# Design review: a nanobody against an EfeO-type cupredoxin-like protein

The target was the EfeO-type cupredoxin-like domain-containing protein from a Thermoleophilaceae bacterium.

Target sequence: MPLQITGVITDRSVTISPDGFGAGPVVITIANETKDSHTLTLEGPRVSERVGPINPADTAAIQKTLPEGEYTVTTATANDEGDIDPGKIKVGPERESGSGELLLP

Starting nanobody (numbered sequentially, not by an antibody scheme): QVQLQESGGGLVEAGGSLRLSCLGSGLISRLFKMGWFRQAPGKEREFVASIAIKYGRTNYADSVKGRFTISRDNAKNTVYLQMSSLKPEDTAVYYCAGRAEGKPRVWGQGTQVTVSS

Computed backbone of the complex, before any changes:
Amino acid sequence: MPLQITGVITDRSVTISPDGFGAGPVVITIANETKDSHTLTLEGPRVSERVGPINPADTAAIQKTLPEGEYTVTTATANDEGDIDPGKIKVGPERESGSGELLLP
Amino acid sequence: QVQLQESGGGLVEAGGSLRLSCLGSGLISRLFKMGWFRQAPGKEREFVASIAIKYGRTNYADSVKGRFTISRDNAKNTVYLQMSSLKPEDTAVYYCAGRAEGKPRVWGQGTQVTVSS
Repeated sequence: MPLQITGVITDRSVTISPDGFGAGPVVITIANETKDSHTLTLEGPRVSERVGPINPADTAAIQKTLPEGEYTVTTATANDEGDIDPGKIKVGPERESGSGELLLP
Repeated sequence: QVQLQESGGGLVEAGGSLRLSCLGSGLISRLFKMGWFRQAPGKEREFVASIAIKYGRTNYADSVKGRFTISRDNAKNTVYLQMSSLKPEDTAVYYCAGRAEGKPRVWGQGTQVTVSS
């Protein structure tokens, strides 16, 4: 039912795969590959979800229905914002029930 | 290029308030986040607050939550830090910072805030 999406926090950026898909329910599983604990925020036009802190080598998940729009995935440490570039997701028109179809640019 | 200029620092009594401003110029449309850091003498620079440019999500260091508010005026390309209930421990040089994808963080020159007891 929900589309399964993988996020990874690296020292350089948050990577998201797939980063384009249709609107509907998702589960985003985020792994922290850095040495610091991070709080991760998924933000879009009508969505603001926060998860964490995610400890080094650990994972967390966001379960949410995402309407059409553009989303950013940012991280922050408790006392240091860091230099990690955000992940970006483009969510298109509502997908059919099921796994959903990937939207490629 | 992005340039950031802080203003609004000064001397204030404990318990008082100040509002810092950070004016951005240049290619500011590339920034996805702006924020404030501070550095007291002999200490490392520490995060204070940030605001996401597109949707306005804010973050705060625990030491300032409930006392400081970051905000943005999109029309003026300015980010503000409203500081209230100031303590001597808040004494520092406050730096405005900006982040663009794939680029190092951009810093302003800093503005001194001194909180007397």

Every structure and every effect on binding described here was computed rather than measured.

## CDR3 and the target loop around Asp85

The first mutant modeled was Gly102Phe, and it appeared to impair binding to the target. In the starting design, Gly102 in the binder's CDR3 made a backbone hydrogen bond to target Asp85. With phenylalanine there, the nanobody could not be placed reliably. That close backbone approach may have depended on glycine's small size or flexibility. The starting sequence remained the working design.

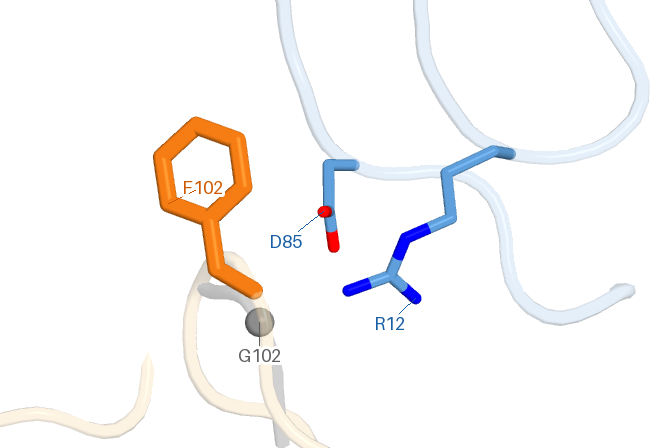
Gly102Phe near target Arg12 and Asp85, with the old side chain in gray, the new one in orange and target residues in blue. Dashes in these pictures mark polar contacts in a single prediction; the description keeps to bonds found in a majority of the models.

For predicted binding, Glu101Gly was detrimental, and it was dropped. This CDR3 glutamate had rested against target Pro86 and formed a salt bridge with target Lys88. The mutant gave no dependable complex to inspect, but glycine has no side chain to supply either contact, which probably contributed to the decline.

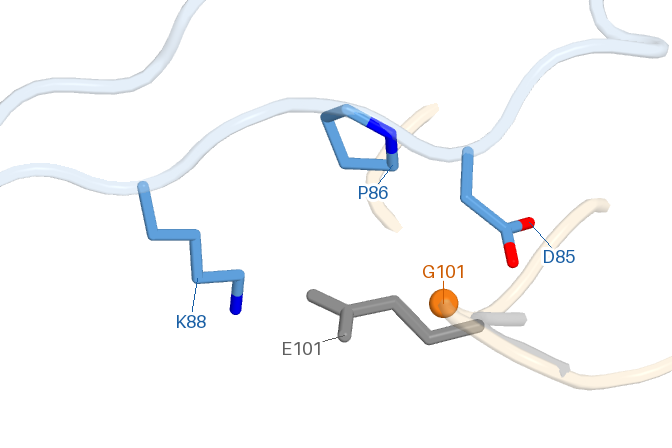
Glu101Gly with target Asp85, Pro86 and Lys88.

## CDR2 and the target's strands

The Asn59Asp mutant was predicted to engage the target more strongly than the working design did. Asn59 in CDR2 had only grazed target Arg50 and Ala76. Aspartate, similar in size but negatively charged, formed a salt bridge with that arginine, apparently outweighing its proximity to the like charge of target Glu81. Elsewhere, binder Arg99 shifted its hydrogen bond from the backbone of target Asp83 to that of Ile84 and lost its salt bridge to Asp85, while binder Arg105 settled against target Gly82. The swap was carried forward.

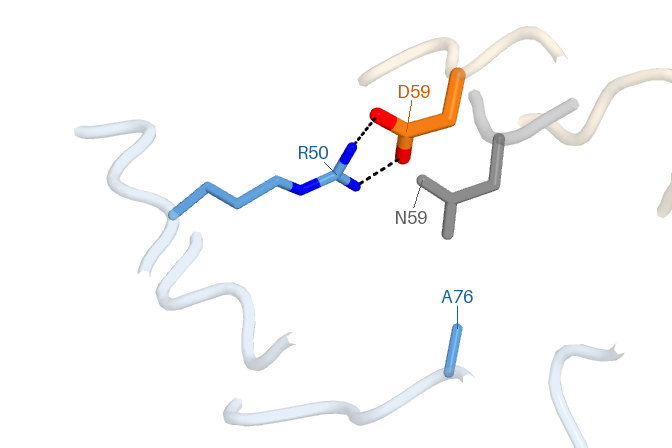
Asn59Asp with target Arg50 and Ala76.

Tyr55His rendered the nanobody far less potent in its predicted binding and was rejected. Tyr55 in CDR2 had lain against target Glu43, Gly44 and Pro45, where a strand runs into a loop, and had hydrogen bonded to the backbone of target Glu70. No trustworthy placement emerged with histidine. Its smaller, more polar ring presumably could not reproduce that combination of surface contact and reach.

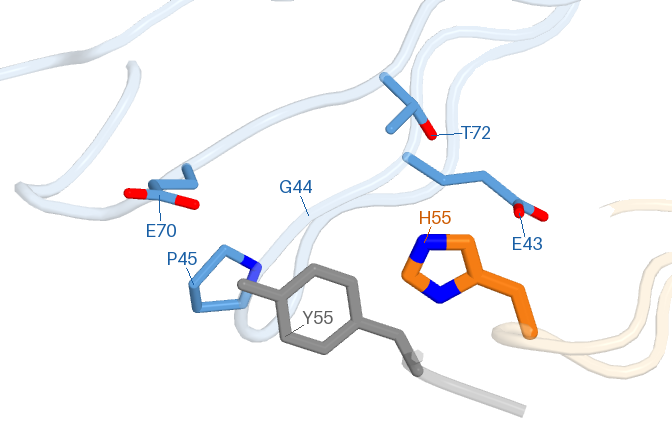
Tyr55His with target Glu43, Gly44, Pro45, Glu70 and Thr72.

With Tyr55Gly, the modeled complex seemed far more loosely bound, and its arrangement became uncertain. The swap removed the entire side chain that had covered target Glu43 through Pro45 and reached the backbone of Glu70. Glycine may also have made the binder's loop more flexible. The working design kept its tyrosine.

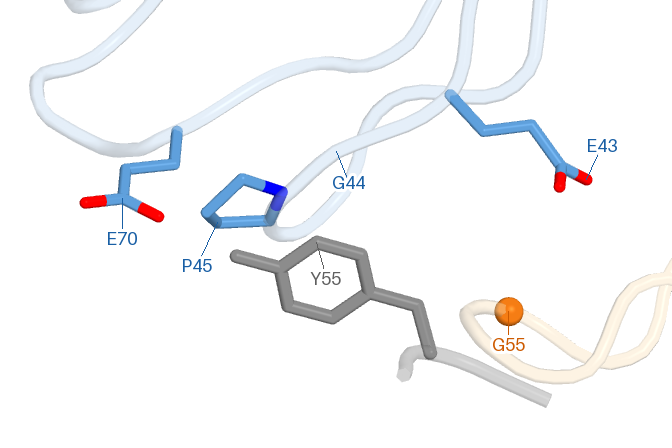
Tyr55Gly with target Glu43, Gly44, Pro45 and Glu70.

The computed verdict on Ala52Leu was strongly beneficial. Ala52 in CDR2 had scarcely reached target Glu43, whereas leucine fitted against both Glu43 and Thr74. The larger hydrophobic side chain plausibly filled a gap over the strands, where even polar residues offer carbon atoms to lean on.

The changes extended to the target's acidic loop. Binder Lys33 gained a salt bridge to target Asp80, and the backbones of framework residues Arg45 and Phe47 gained hydrogen bonds to target Asn79. In exchange, binder Phe47 and Ser50 lost their contacts with target Glu81, and binder Arg57 stopped leaning on target Glu43. The working design became Ala52Leu + Asn59Asp.

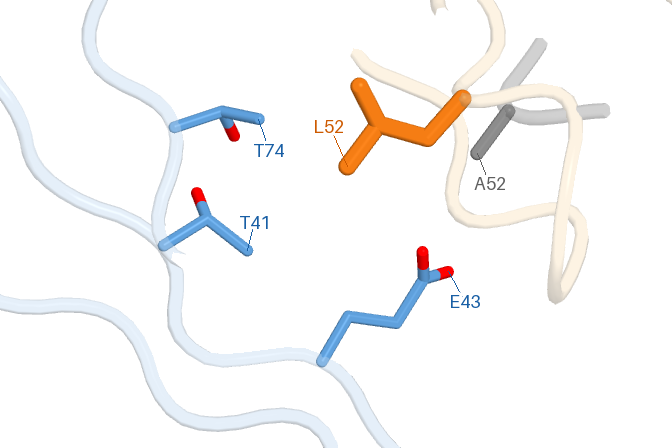
Ala52Leu with target Thr41, Glu43 and Thr74.

## The acidic loop and the neighboring strands

In the model, Arg105Tyr appeared to impair binding severely, and it was not kept. Arg105 in CDR3 had hydrogen bonded to the backbones of target Asp80 and Gly82, while its own backbone bonded to Asp83. Tyrosine retained only the bond to Asp80 and lay against target Glu81. Binder Phe37 also lost contact with target Asp80, and binder Arg99 lost a salt bridge to target Asp83. A flexible, positive side chain with several hydrogen bond donors seemed to suit this acidic loop better than a neutral ring.

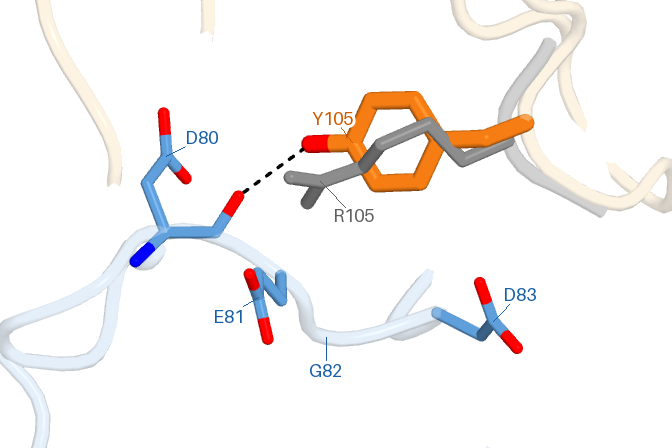
Arg105Tyr with target Asp80, Glu81, Gly82 and Asp83.

For binding to the target, Tyr55Arg was predicted to be highly detrimental and was discarded. A positive charge might have seemed a good match for target Glu43 and Glu70, yet no reliable complex emerged. Tyrosine had used surface contact and a bond to the target's backbone, so shape probably mattered more here than the nearby charges.

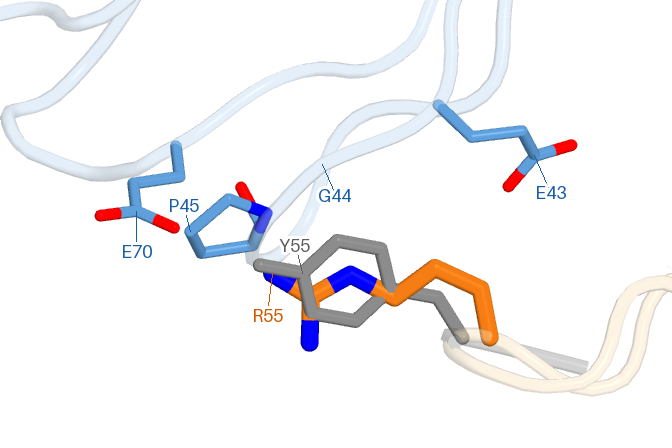
Tyr55Arg with target Glu43, Gly44, Pro45 and Glu70.

The Asp59Trp mutant engaged the target far less strongly in the model than the working design did. Tryptophan lay against target Arg50 but could not replace aspartate's salt bridge. Backbone hydrogen bonds also disappeared, from binder Arg45 and Phe47 to target Asn79 and from binder Gly56 to target Glu43. Those wider losses suggested that the bulky ring disturbed the nanobody's seating, and Asp59 stayed.

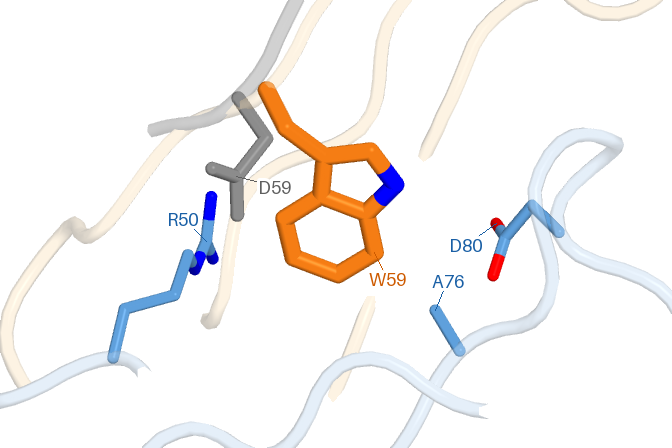
Asp59Trp with target Arg50, Ala76 and Asp80.

Pro104Arg left the nanobody's predicted binding about as strong as before. Proline at this CDR3 position had only brushed target Asp83, and arginine did the same without forming a salt bridge. Merely placing a positive charge near the acidic loop apparently offered little. The swap was not adopted.

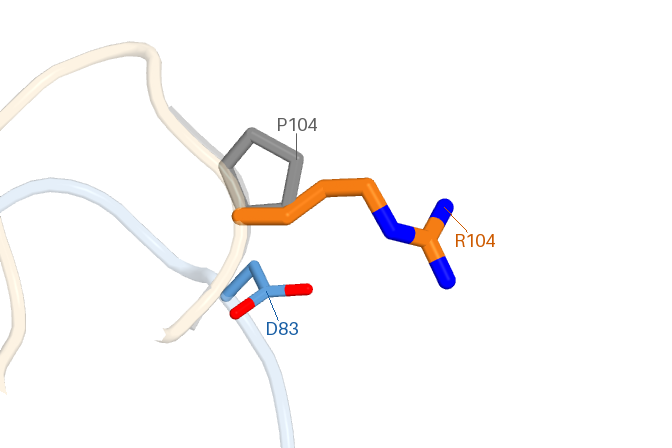
Pro104Arg with target Asp83.

With Asp59Tyr, the predicted complex seemed far more loosely bound, so the working design was unchanged. Tyrosine rested against target Thr41 and Arg50 and added a hydrogen bond to Thr41, but the salt bridge was gone. So were the same backbone bonds to target Asn79 and Glu43 that tryptophan had cost. The shared pattern suggested that a large ring at binder position 59 made local contacts at the expense of the wider fit.

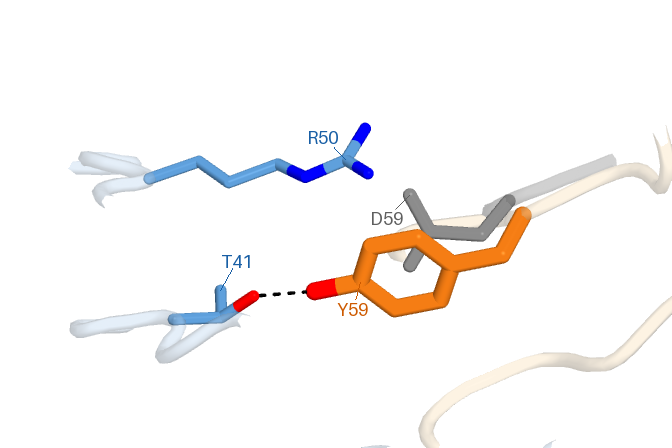
Asp59Tyr with target Thr41 and Arg50.

## CDR2 around target Glu43

When Arg57Thr was assessed, the predicted verdict was beneficial. Arg57 in CDR2 had lain against target Thr41 and Arg50, bringing like charges close together. Threonine gave up those contacts, preserved the backbone hydrogen bond to target Glu43 and the hydrogen bond to Ser48, and added both a hydrogen bond and close contact with Glu43.

The backbone of binder Thr58 also gained a bond to target Arg50, although binder Asp59 now touched that arginine without a salt bridge. Relief of charge repulsion and a closer fit to the strand probably explained the gain. The working design became Ala52Leu + Arg57Thr + Asn59Asp.

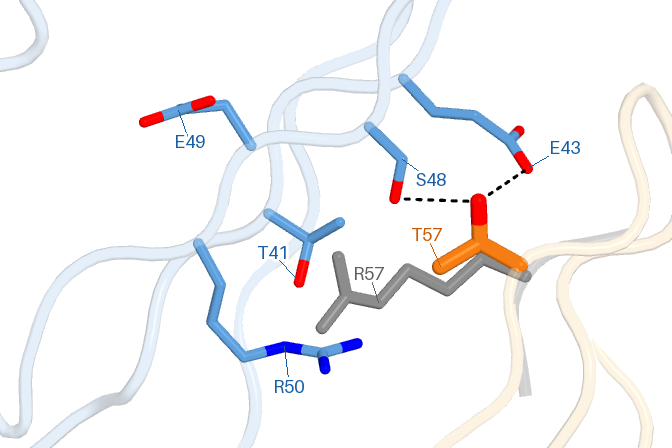
Arg57Thr with target Thr41, Glu43, Ser48, Glu49 and Arg50.

Tyr55Asn was modeled next, and it appeared to weaken binding greatly. Asparagine made no consistent contact with the target, and the nanobody shifted position. Binder Lys54 lost its salt bridge to target Glu70, while binder Phe47 and Gly56 lost their backbone bonds to target Asn79 and Glu43, respectively. A short amide was probably too small to stand in for tyrosine, despite its ability to hydrogen bond. The swap was dropped.

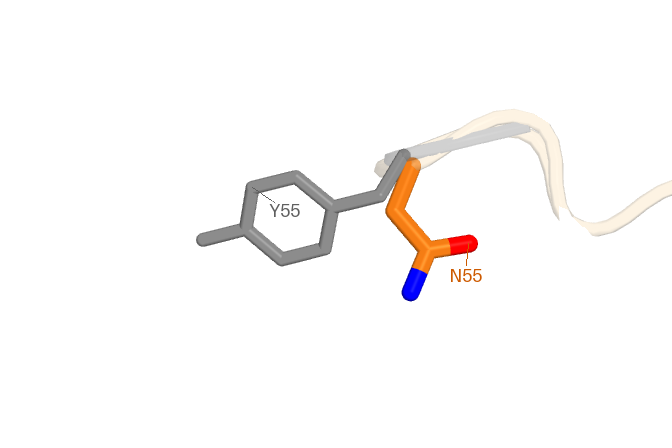
Tyr55Asn, with the old binder laid onto the new pose and no target residue close enough to be drawn.

For computed binding, Tyr55Met was highly detrimental and was set aside. Methionine still covered target Glu43 and Gly44, but it missed Pro45 and the backbone of Glu70. Binder Leu52 gained contact with target Thr41, while binder Lys54, Gly56 and Asp59 lost their respective interactions with target Glu70, Glu43 and Arg50. A flexible hydrophobic chain seemed to supply only part of what tyrosine had provided.

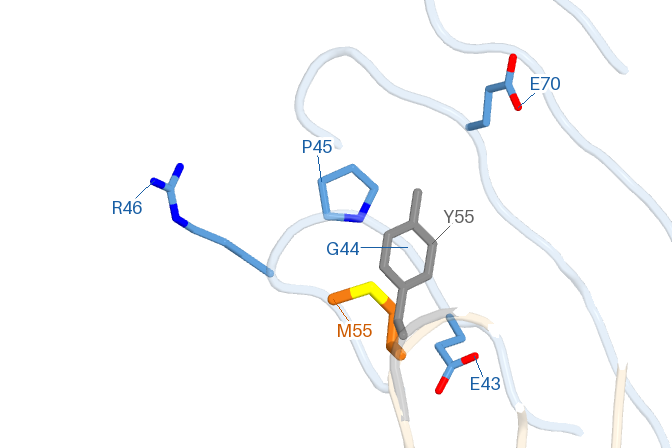
Tyr55Met with target Glu43, Gly44, Pro45, Arg46 and Glu70.

## Positions across the three CDRs

The Arg105Trp mutant was predicted to engage the target far less strongly than the working design did. Arginine had hydrogen bonded to the backbones of target Asp80 and Gly82, and with tryptophan the complex was too uncertain for contacts to be assigned. Together with the tyrosine result, this suggested that aromatic bulk was a poor substitute for arginine's charge and hydrogen bond donors. Arg105 was retained.

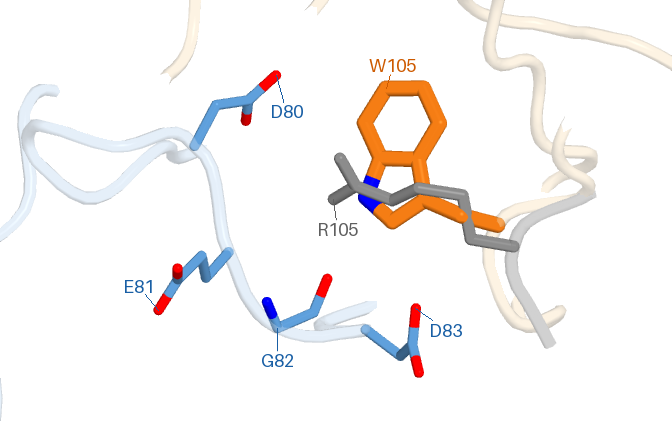
Arg105Trp laid onto the earlier design's pose, with target Asp80, Glu81, Gly82 and Asp83.

Phe32Ser rendered the nanobody a far weaker binder in the prediction and was rejected. Phe32 in CDR1 had nestled against target Thr74 and Pro86, spanning a strand and the loop. The serine mutant had no well-defined placement, probably because a small polar side chain could not cover that patch of nonpolar surface.

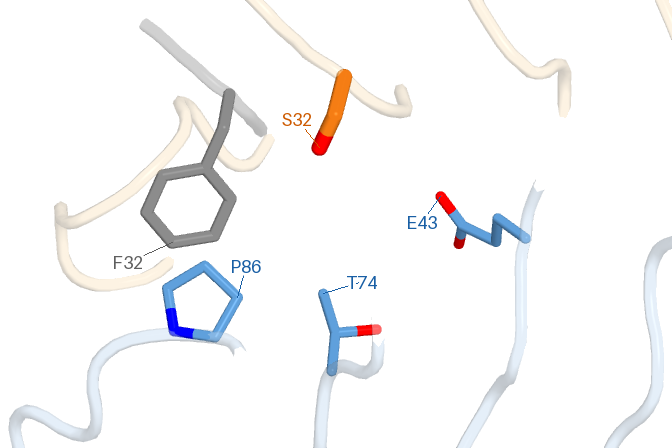
Phe32Ser with target Glu43, Thr74 and Pro86.

With the reversion Leu52Ala, the modeled complex seemed far more loosely bound. Leucine's close contact with target Glu43 dwindled to a light touch. Binder Lys33 lost its salt bridge to target Asp80, and binder Phe47 and Arg99 lost their hydrogen bonds to target Asn79 and Asp83, respectively. A new salt bridge from binder Arg105 to target Asp80 did not compensate. This supported the idea that leucine helped seat the whole interface, and Leu52 stayed.

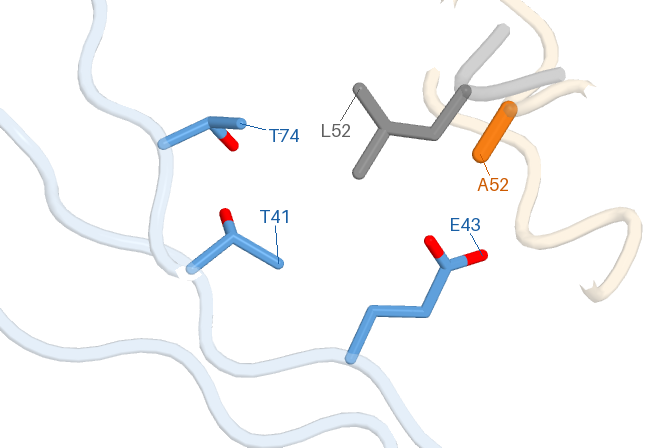
Leu52Ala with target Thr41, Glu43 and Thr74.

The computed verdict on Arg30Ser was that it made little difference. Neither arginine nor serine at this CDR1 position made lasting contact with the target, which probably explained the tolerance for a change in both size and charge. The working design kept Arg30.

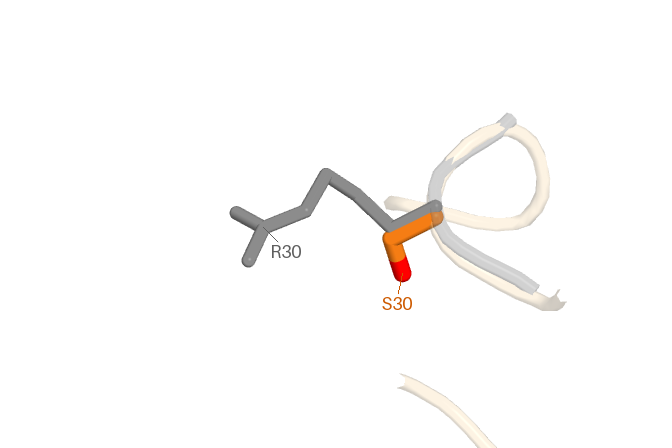
Arg30Ser, with no target residue close enough to be drawn.

As modeled, Tyr55Trp appeared to impair binding severely, and it was not adopted. Tryptophan preserved the contact with target Glu43, Gly44 and Pro45 but lacked the hydrogen bond to the backbone of Glu70. Binder Asp59 regained its salt bridge with target Arg50, while binder Arg99 lost its bond to the backbone of target Asp83. Aromatic contact alone thus seemed insufficient, pointing to a role for tyrosine's hydroxyl or its exact shape.

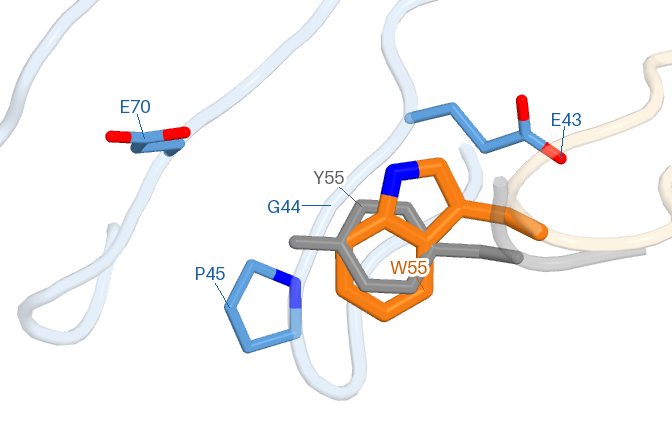
Tyr55Trp with target Glu43, Gly44, Pro45 and Glu70.

## The whole interface

The best design overall was Ala52Leu + Arg57Thr + Asn59Asp, with every retained swap in CDR2. Its predicted binding was far better than that of the starting nanobody, and its interface was modeled with confidence.

Final sequence: QVQLQESGGGLVEAGGSLRLSCLGSGLISRLFKMGWFRQAPGKEREFVASILIKYGTTDYADSVKGRFTISRDNAKNTVYLQMSSLKPEDTAVYYCAGRAEGKPRVWGQGTQVTVSS

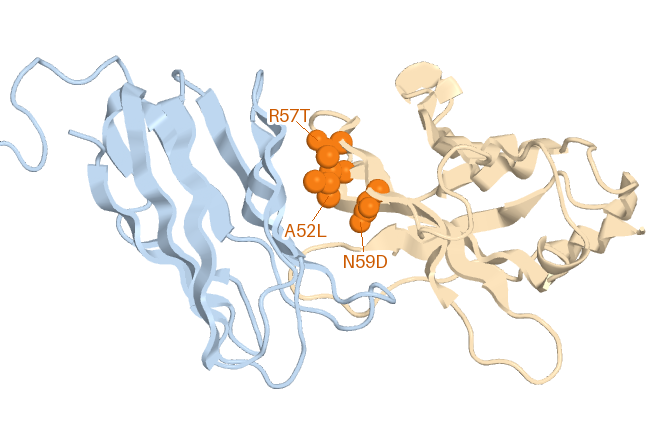
The whole final complex, with the target in pale blue, the binder in pale orange and the side chains that differ from the start as orange spheres.

Along the target's strands, the predictions favored a closely fitted CDR2. Binder position 52 did best with the hydrophobic bulk of leucine over target Glu43. At position 57, a short, neutral hydrogen bonding residue was preferred to an arginine beside target Arg50. Position 59 favored a compact aspartate, although its salt bridge did not persist in the final design. Position 55 called for tyrosine, which alone among the residues tried both covered target Glu43 through Pro45 and bonded to the backbone of Glu70.

Around the target's acidic loop, the predictions favored keeping the binder's aromatic Phe32 against target Thr74 and Pro86, its acidic Glu101 by target Lys88, its small Gly102 by target Asp85, and its Arg105 as a donor to the loop backbone. Binder Lys33, Lys54 and Arg99 and framework residues Phe37, Arg45 and Phe47 also took part in the final interface, but they were never varied, so their preferences remained untested.

The predictions argued against replacing binder Tyr55, shrinking Phe32, Leu52 or Glu101, and putting large aromatic rings at positions 59, 102 or 105. The swaps tried at positions 30 and 104 mattered little. Overall, they favored side chains sized to the local surface, with charges placed where they could reach a specific partner.